Researcher: The target is elongation factor Tu from Eubacteriales.

Target sequence: MLEFVADIYLYEENGGAMKGDGWSGMMPQLNMDGKFVMSKILANKPLKKGEWHEVIIQLPYGDKFEYIKETIKEGYEFKLNFGGKILGIGRVKLM

Starting minibinder sequence: NFVLSSSGQRILQLIIGDGDSEPNNPEVEEAVKELKNNPKFKKFIKAAQSGKEKITKKEKKKVLKSLKKKASEEDKKQLDFVESFID

The two are predicted to dock like this:
């Protein structure tokens, strides 16, 4: 498991695919330059859409594959996806 | 337990949520190893390995309904999230 701190922004309804706010424990896909990586998001409060949130992101397979470890570094910018739709954006803050 | 397992969630994400992922995703290969003997997911594992198997909207909903029956409250919230992306 690879774990890091990130800032994320979930798009509002007409600009995003989620029907409701994010929550601690949600498992979207981290879009790593078009390669989707399984993720889990941890937070201490609800993840209101249209706002930036500091969260912990866990990549359950992130320590098993070099291409993930080589890409996920401080300052890396990524998208969050699910169901072929973009949910939001993020940036690795602290490893 | 199975629903929140990395393997179970990875297969569900592929079948329902991946969109344009590459067919030979290494995470999918790892998840398939853990689930290879689970008859509940035989068709979905086959779809995950091929990357092009069609699984109907009805079949996806049936699997999710079955999983929700035994899911914790926390697992149900993730399953509802997954279901919201079925078209």
């Amino acid at each position: 498991m690879l774990e890091f701190v990130a800032d994320i922004y979930l798009y509002e309804e007409n600009g995003g695919a989620m029907k409701g706010d994010g929550w601690s424990g949600m498992m979207p896909q981290l879009n790593m330059d078009g390669k989707f990586v399984m993720s889990k998001i941890l937070a201490n409060k609800p993840l209101k859409k249209g706002e930036w949130h500091e969260v912990i992101i866990q990549l359950p397979y992130g320590d098993k594959f070099e291409y993930i470890k080589e890409t996920i570094k401080e300052g890396y910018e990524f998208k969050l996806n699910f169901g072929g739709k973009i949910l939001g954006i993020g940036r690795v803050k602290l490893m | 337990n199975f629903v929140l397992s990395s393997s179970g969630q990875r297969i569900l994400q592929l079948i329902i949520g991946d969109g344009d992922s590459e067919p030979n995703n290494p995470e999918v290969e790892e998840a398939v190893k853990e689930l290879k003997n689970n008859p509940k997911f035989k068709k979905f594992i086959k779809a995950a390995q091929s990357g092009k198997e069609k699984i109907t909207k009805k079949e996806k909903k049936k699997v999710l309904k079955s999983l929700k029956k035994k899911a914790s409250e926390e697992d149900k919230k993730q399953l509802d999230f997954v279901e919201s992306f079925i078209d």

Modeller: All structures and outcomes here come from computation, not from measurement.

Researcher: The first design puts alanine in place of binder Gln9, glutamate in place of Arg10 and lysine in place of Glu34. In helix 1, Gln9 touches target Met27 and Met38, and Arg10 touches Met38. Glu34, in helix 2, has no steady partner. What happens?

Modeller: The calculation strongly disfavors it and finds no reliable binding position. Trimming one contacting side chain and reversing its neighbour's charge may undermine helix 1, though the third mutation could contribute.

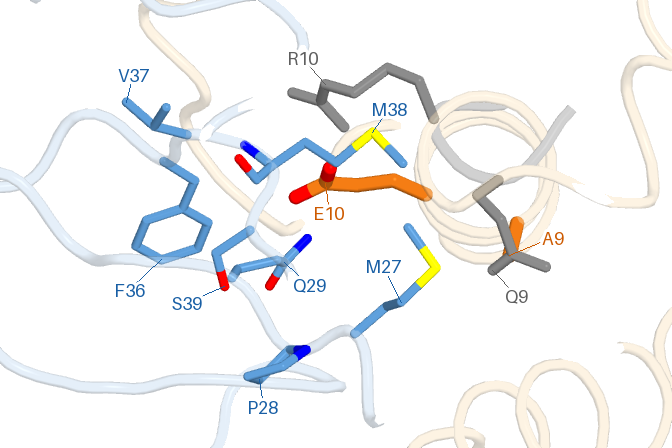
Glutamate in place of Arg10 and alanine in place of Gln9, overlaid on the parent's pose near target Met27 and Met38, with old side chains gray, new ones orange and target residues blue. In every panel, a dashed line is a polar contact in that particular model; some don't hold up in repeat predictions, and the text doesn't count them.

Researcher: What about phenylalanine in place of both Gln13 and Lys77? Gln13, in helix 1, hydrogen-bonds to the target's Met27 backbone and touches its Phe82. Lys77, in helix 5, rests against target Trp23.

Modeller: This is strongly disfavored, and the binder's placement becomes uncertain. A phenyl ring cannot replace the glutamine's hydrogen bond, which is one plausible cause.

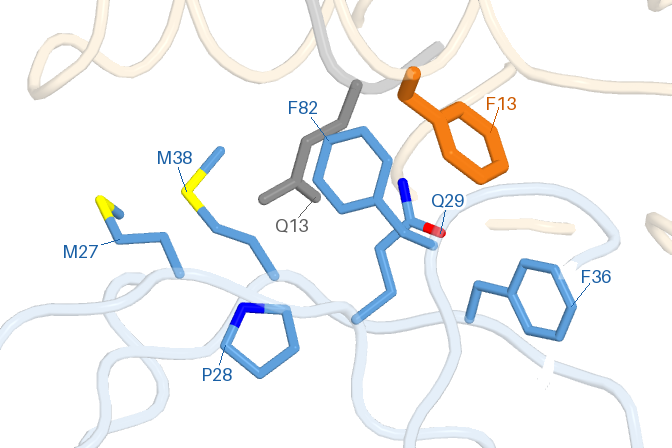
Phenylalanine in place of Gln13, near target Met27 and Phe82.

Researcher: Next come asparagine in place of Asp20, tryptophan in place of Glu30 and isoleucine in place of Phe85. Loop residue Asp20 grazes target Phe36, while Glu30, in helix 2, touches target Tyr61 and salt-bridges Lys64. Phe85, in helix 5, covers target Phe82, Gly83, Lys85 and Leu87.

Modeller: The design is heavily disfavored. The binder shifts, and Asn20 has no steady contact. Trp30 meets target Tyr61 and Phe65 without the salt bridge, and Ile85 reaches only target Phe82 and Lys85. Lost charge pairing and reduced coverage probably outweigh the contacts gained.

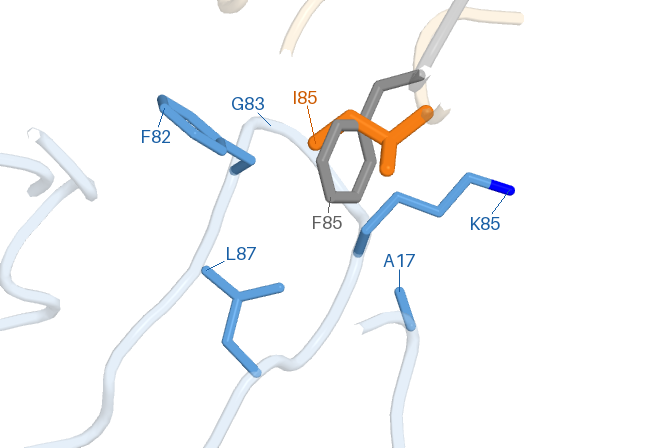
Isoleucine in place of Phe85, near target Phe82, Lys85 and Leu87.

Researcher: And methionine in place of both Glu27 and Gln78? Glu27, in helix 2, lies against target Val37 and Tyr61 and hydrogen-bonds to the Met38 backbone. Gln78, in helix 5, touches target Met27 and bonds to its backbone.

Modeller: The calculation disfavors the pair. Binder Met27 keeps only target Tyr61, while Met78 spreads over target Trp23, Met26, Met27 and Phe82. The extra nonpolar contact apparently cannot repay the lost backbone hydrogen bonds.

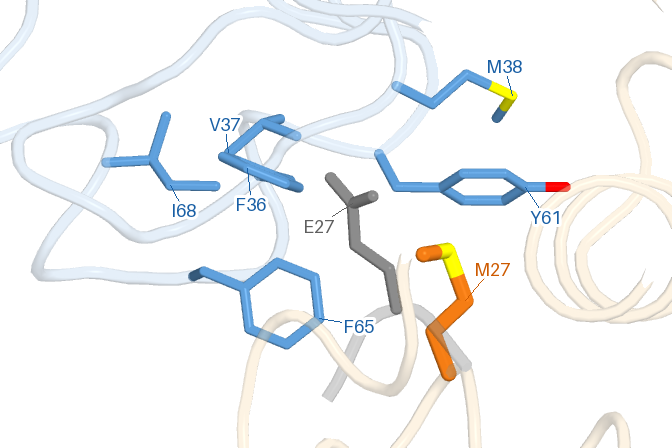
Methionine in place of Glu27, near target Val37, Met38 and Tyr61.

Researcher: Consider lysine in place of Gln13, the partner of target Met27 and Phe82, with proline in place of Asp18, a loop residue hydrogen-bonded to target Gln29.

Modeller: That is disfavored. Lys13 leans on target Gln29, and Pro18 only brushes target Gly83 and Gly84. Neither retains its predecessor's hydrogen bond, which likely matters.

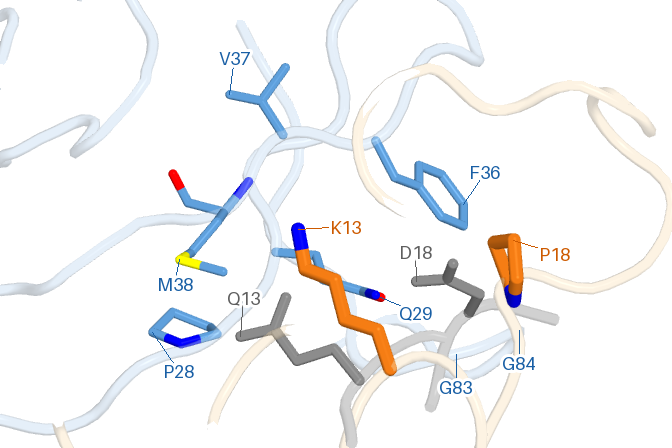
Lysine in place of Gln13 and proline in place of Asp18, near target Gln29, Gly83 and Gly84.

Researcher: In helix 5, how about asparagine in place of Lys77 and valine in place of Phe85? The former touches target Trp23, the latter the patch around target Phe82 and Leu87.

Modeller: It is disfavored by a wide margin, and no dependable complex emerges. Both replacements are shorter, so the helix may cover this largely nonpolar surface too thinly.

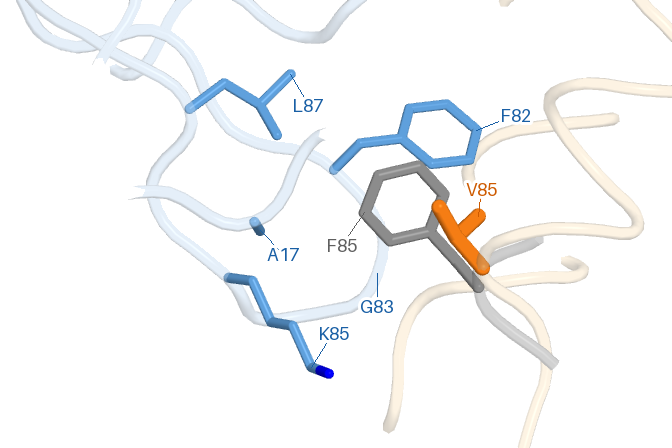
Valine in place of Phe85, overlaid on the parent's pose near target Phe82 and Leu87.

Researcher: Take threonine in place of Gly8, which has no steady contact, and asparagine in place of Gln9, which lies against target Met27 and Met38.

Modeller: The calculation is about neutral, so the parent sequence stays. Thr8 finds no partner. Asn9 keeps both methionine contacts and adds a hydrogen bond to the target's Met27 backbone, with no evident benefit.

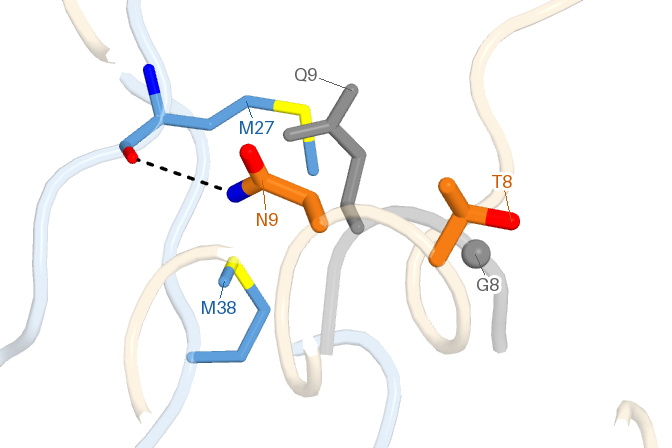
Asparagine in place of Gln9 and threonine in place of Gly8, near target Met27 and Met38.

Researcher: What of lysine in place of Gln13, arginine in place of Asp20 and alanine in place of Phe85? These respectively bond to target Met27, skim target Phe36 and cover the target's Phe82 patch.

Modeller: The combination is strongly disfavored, with no trustworthy placement. Removing both a hydrogen-bonding amide and a large ring plausibly loosens two helices, but the individual effects cannot be separated.

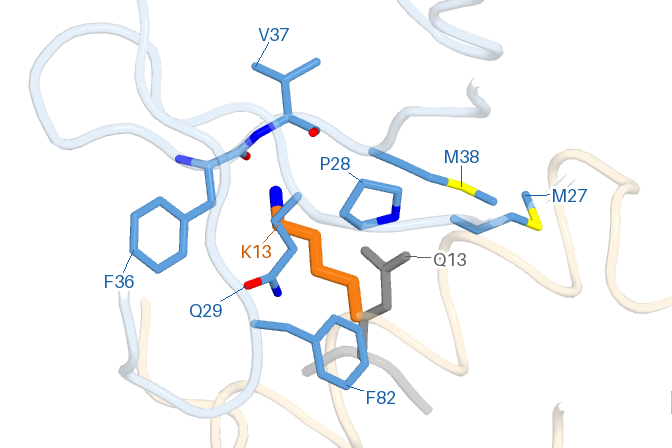
Lysine in place of Gln13, overlaid on the parent's pose near target Met27, Gln29 and Phe82.

Researcher: Now there is glutamate in place of Gly19 and tryptophan in place of Phe81. Loop residue Gly19 hardly reaches target Gly84. Phe81, in helix 5, sits among target Met18, Trp23, Met26, Phe82 and Leu87.

Modeller: This is favored by the calculation and becomes the parent sequence. Trp81 keeps those neighbours and adds target Pro28. Glu19 hydrogen-bonds to target Gln29 and lies against Phe36, while binder Arg10 and Gln13 gain bonds to the target backbone. The larger ring may fill the hydrophobic patch better while the glutamate secures the loop, and either could account for the gain.

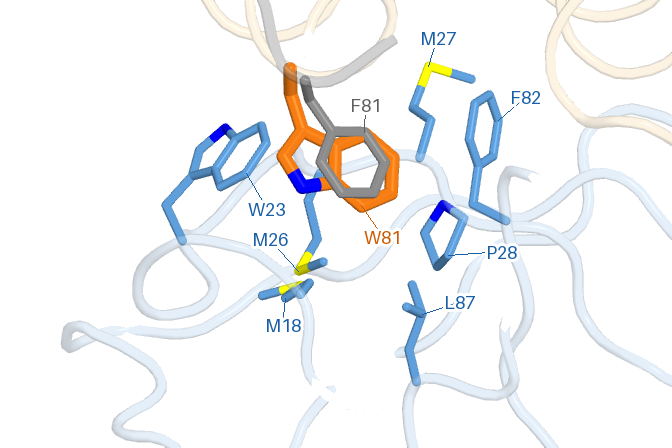
Tryptophan in place of Phe81, near target Trp23, Met26, Pro28 and Phe82.

Researcher: On that parent, what about tyrosine in place of Asn25 and phenylalanine in place of Glu30? Asn25, in the loop, bonds to the target's Phe36 backbone, and Glu30 engages target Tyr61 and Lys64.

Modeller: The calculation disfavors it. The binder moves, leaving Tyr25 against target Phe36 and Phe30 against target Tyr61. These ring contacts seem a poor exchange for a hydrogen bond and a salt bridge.

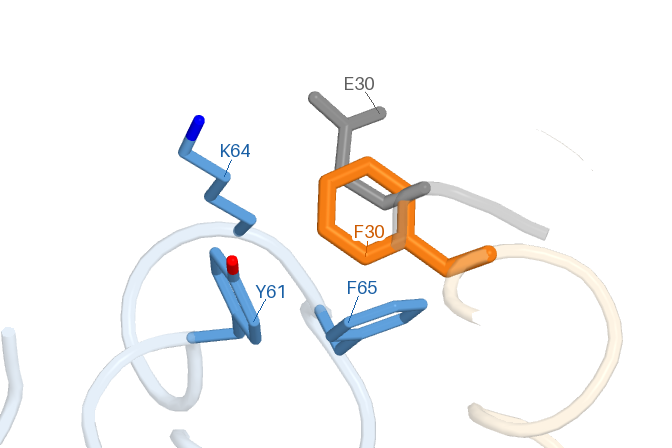
Phenylalanine in place of Glu30, near target Tyr61, Lys64 and Phe65.

Researcher: Another design has tyrosine in place of Gln9, valine in place of Lys77 and phenylalanine in place of Val82. Gln9 touches target Met27 and Met38, Lys77 touches target Trp23, and Val82, in helix 5, touches target Phe82.

Modeller: It is favored, and all three mutations join the parent sequence. Tyr9 rests on target Met27, Val77 keeps target Trp23, and binder Phe82 meets both Met27 and Phe82 of the target. Binder Trp81 now reaches target Met27 too, and Gln78 gains a bond to the target's Gly25 backbone. Aromatic rings pair well with methionine, so surrounding Met27 may be what helps, although no mutation is tested alone.

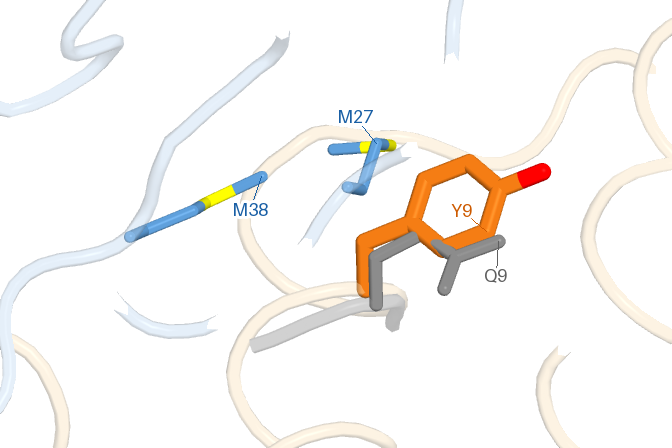
Tyrosine in place of Gln9, near target Met27 and Met38.

Researcher: What follows from alanine in place of Ser6 and lysine in place of Glu19? Ser6, in helix 1, touches target Met38. Glu19 bonds to target Gln29 and touches Phe36.

Modeller: The calculation heavily disfavors this and cannot place the binder reliably. Reversing the charge at position 19 may disrupt the link to target Gln29, though losing the serine hydroxyl could also count.

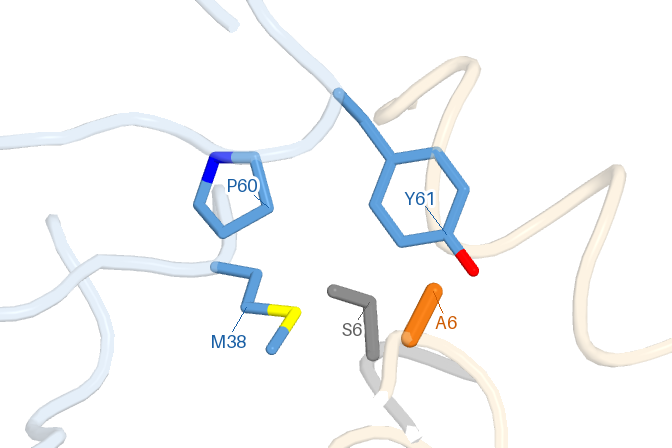
Alanine in place of Ser6, overlaid on the parent's pose near target Met38, Pro60 and Tyr61.

Researcher: Helix 2 next takes glutamine in place of Glu30, isoleucine in place of Ala31 and threonine in place of Glu34. Glu30 touches target Tyr61 and salt-bridges Lys64. Ala31 grazes that tyrosine, and Glu34 grazes both target residues.

Modeller: The result is disfavored. Gln30 meets target Phe65, Ile31 meets target Tyr61, and Thr34 has no steady partner. Removing two acidic groups near target Lys64 is a likely cost.

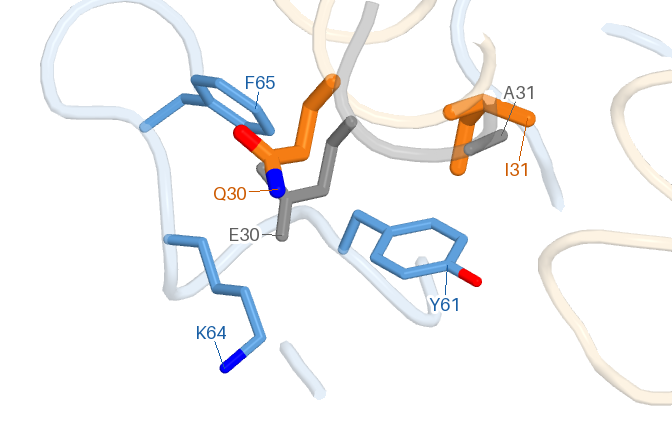
Glutamine in place of Glu30 and isoleucine in place of Ala31, near target Tyr61, Lys64 and Phe65.

Researcher: And tryptophan in place of both Pro26 and Ala31, with methionine in place of Phe85? In helix 2, Pro26 sits against target Phe65 and Tyr67, and Ala31 skims target Tyr61. Phe85 covers target Met18, Phe82, Gly83 and Leu87.

Modeller: That design is strongly disfavored. The binder is displaced, and neither tryptophan makes a steady contact. Met85 keeps only target Phe82 from that patch, while its backbone bonds to target Lys85. The bulky rings may not fit, and a flexible chain probably covers less than phenylalanine.

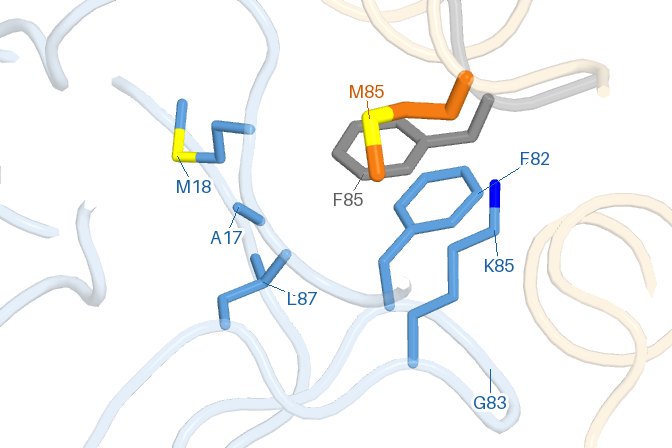
Methionine in place of Phe85, near target Met18, Phe82 and Lys85.

Researcher: Suppose we have asparagine in place of Gln13, isoleucine in place of Asn25 and methionine in place of binder Phe82. Gln13 hydrogen-bonds with target Met27, Pro28 and Gln29, and Asn25 with target Phe36. Binder Phe82 touches target Met27 and Phe82.

Modeller: The calculation disfavors it by a large margin. In a shifted complex, Asn13 merely touches target Gln29, Ile25 meets target Phe65, and Met82 keeps only target Phe82. Asparagine may be too short to reach the backbone from position 13, and isoleucine's side chain cannot hydrogen-bond.

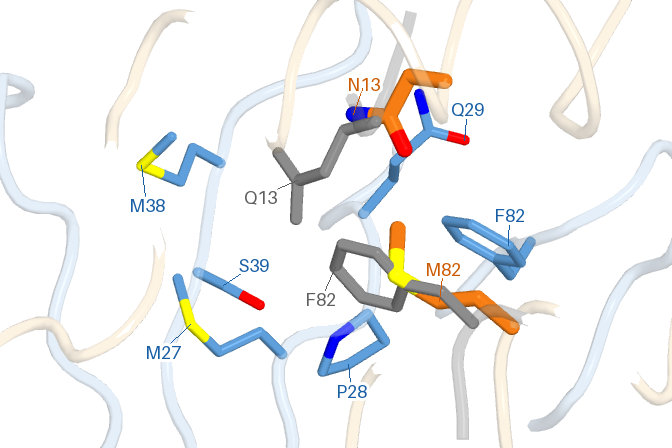
Asparagine in place of Gln13 and methionine in place of binder Phe82, near target Met27, Gln29 and Phe82.

Researcher: How do tryptophan in place of Glu19 and leucine in place of Glu27 fare? Glu19 engages target Gln29 and Phe36. Glu27 bonds to the target's Met38 backbone amid its Val37, Tyr61, Phe65 and Ile68.

Modeller: Together they are strongly disfavored. Trp19 has no lasting contact, and Leu27 retains just target Phe65. As with methionine earlier, this suggests that position 27 needs a polar tip despite its nonpolar surroundings, though the change at 19 may share the blame.

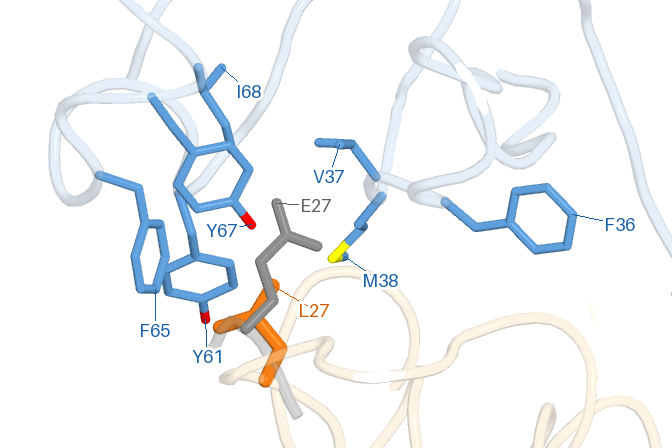
Leucine in place of Glu27, near target Met38, Tyr61 and Phe65.

Researcher: What about methionine in place of Glu19 and valine in place of Phe85? The glutamate contacts target Gln29 and Phe36, and the ring contacts target Met18, Phe82, Gly83 and Leu87.

Modeller: This is heavily disfavored by the calculation. Met19 only brushes target Phe36, Val85 loses target Met18 and Leu87, and binder Gln13 loses its bonds to target Pro28 and Gln29. Both the loop and helix 5 appear less well seated.

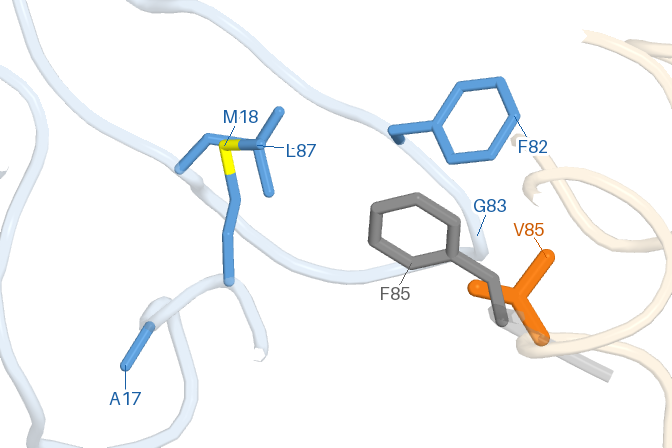
Valine in place of Phe85, near target Met18, Phe82 and Leu87.

Researcher: Which design is best overall?

Modeller: It carries tyrosine in place of Gln9, glutamate in place of Gly19, valine in place of Lys77, tryptophan in place of Phe81 and phenylalanine in place of Val82. The calculation strongly favors it over the start and predicts its interface with confidence.

Final sequence: NFVLSSSGYRILQLIIGDEDSEPNNPEVEEAVKELKNNPKFKKFIKAAQSGKEKITKKEKKKVLKSLKKKASEEDKVQLDWFESFID

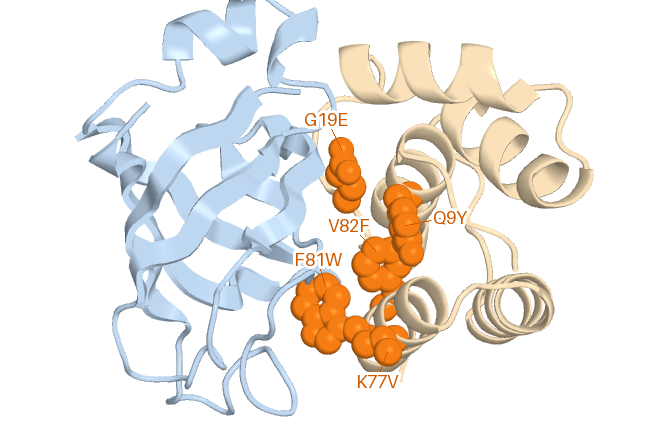
The whole final complex, with the target pale blue, the binder pale orange and side chains that differ from the start as orange spheres.

Researcher: What does this target want from a binder?

Modeller: The predictions favor large aromatic side chains on its methionine-rich surface. Binder Trp81 and Phe85 cover the patch around target Met18, Phe82 and Leu87, while binder Tyr9 and Phe82 meet target Met27.

They also favor polar groups that reach the target's backbone: binder Gln13 to Met27 and Pro28, Gln78 to Gly25 and Met27, Arg10 and Asn25 to Phe36, and Glu27 to Met38. Binder Glu19 bonds to target Gln29, and Glu30 pairs with target Lys64. The model also shows binder Gly17 bonding to target Gly83 and Gly84, and binder Glu22 and Glu74 pairing with target Lys35 and Lys40, though no design varies these.

Because the mutations come in groups, each position's role remains an inference. Still, the predictions disfavor designs that shrink Phe85, replace Gln13, remove the negative charge at 19 or 30, or trade backbone hydrogen bonds for nonpolar bulk. They favor adding aromatic contact while keeping those polar links intact.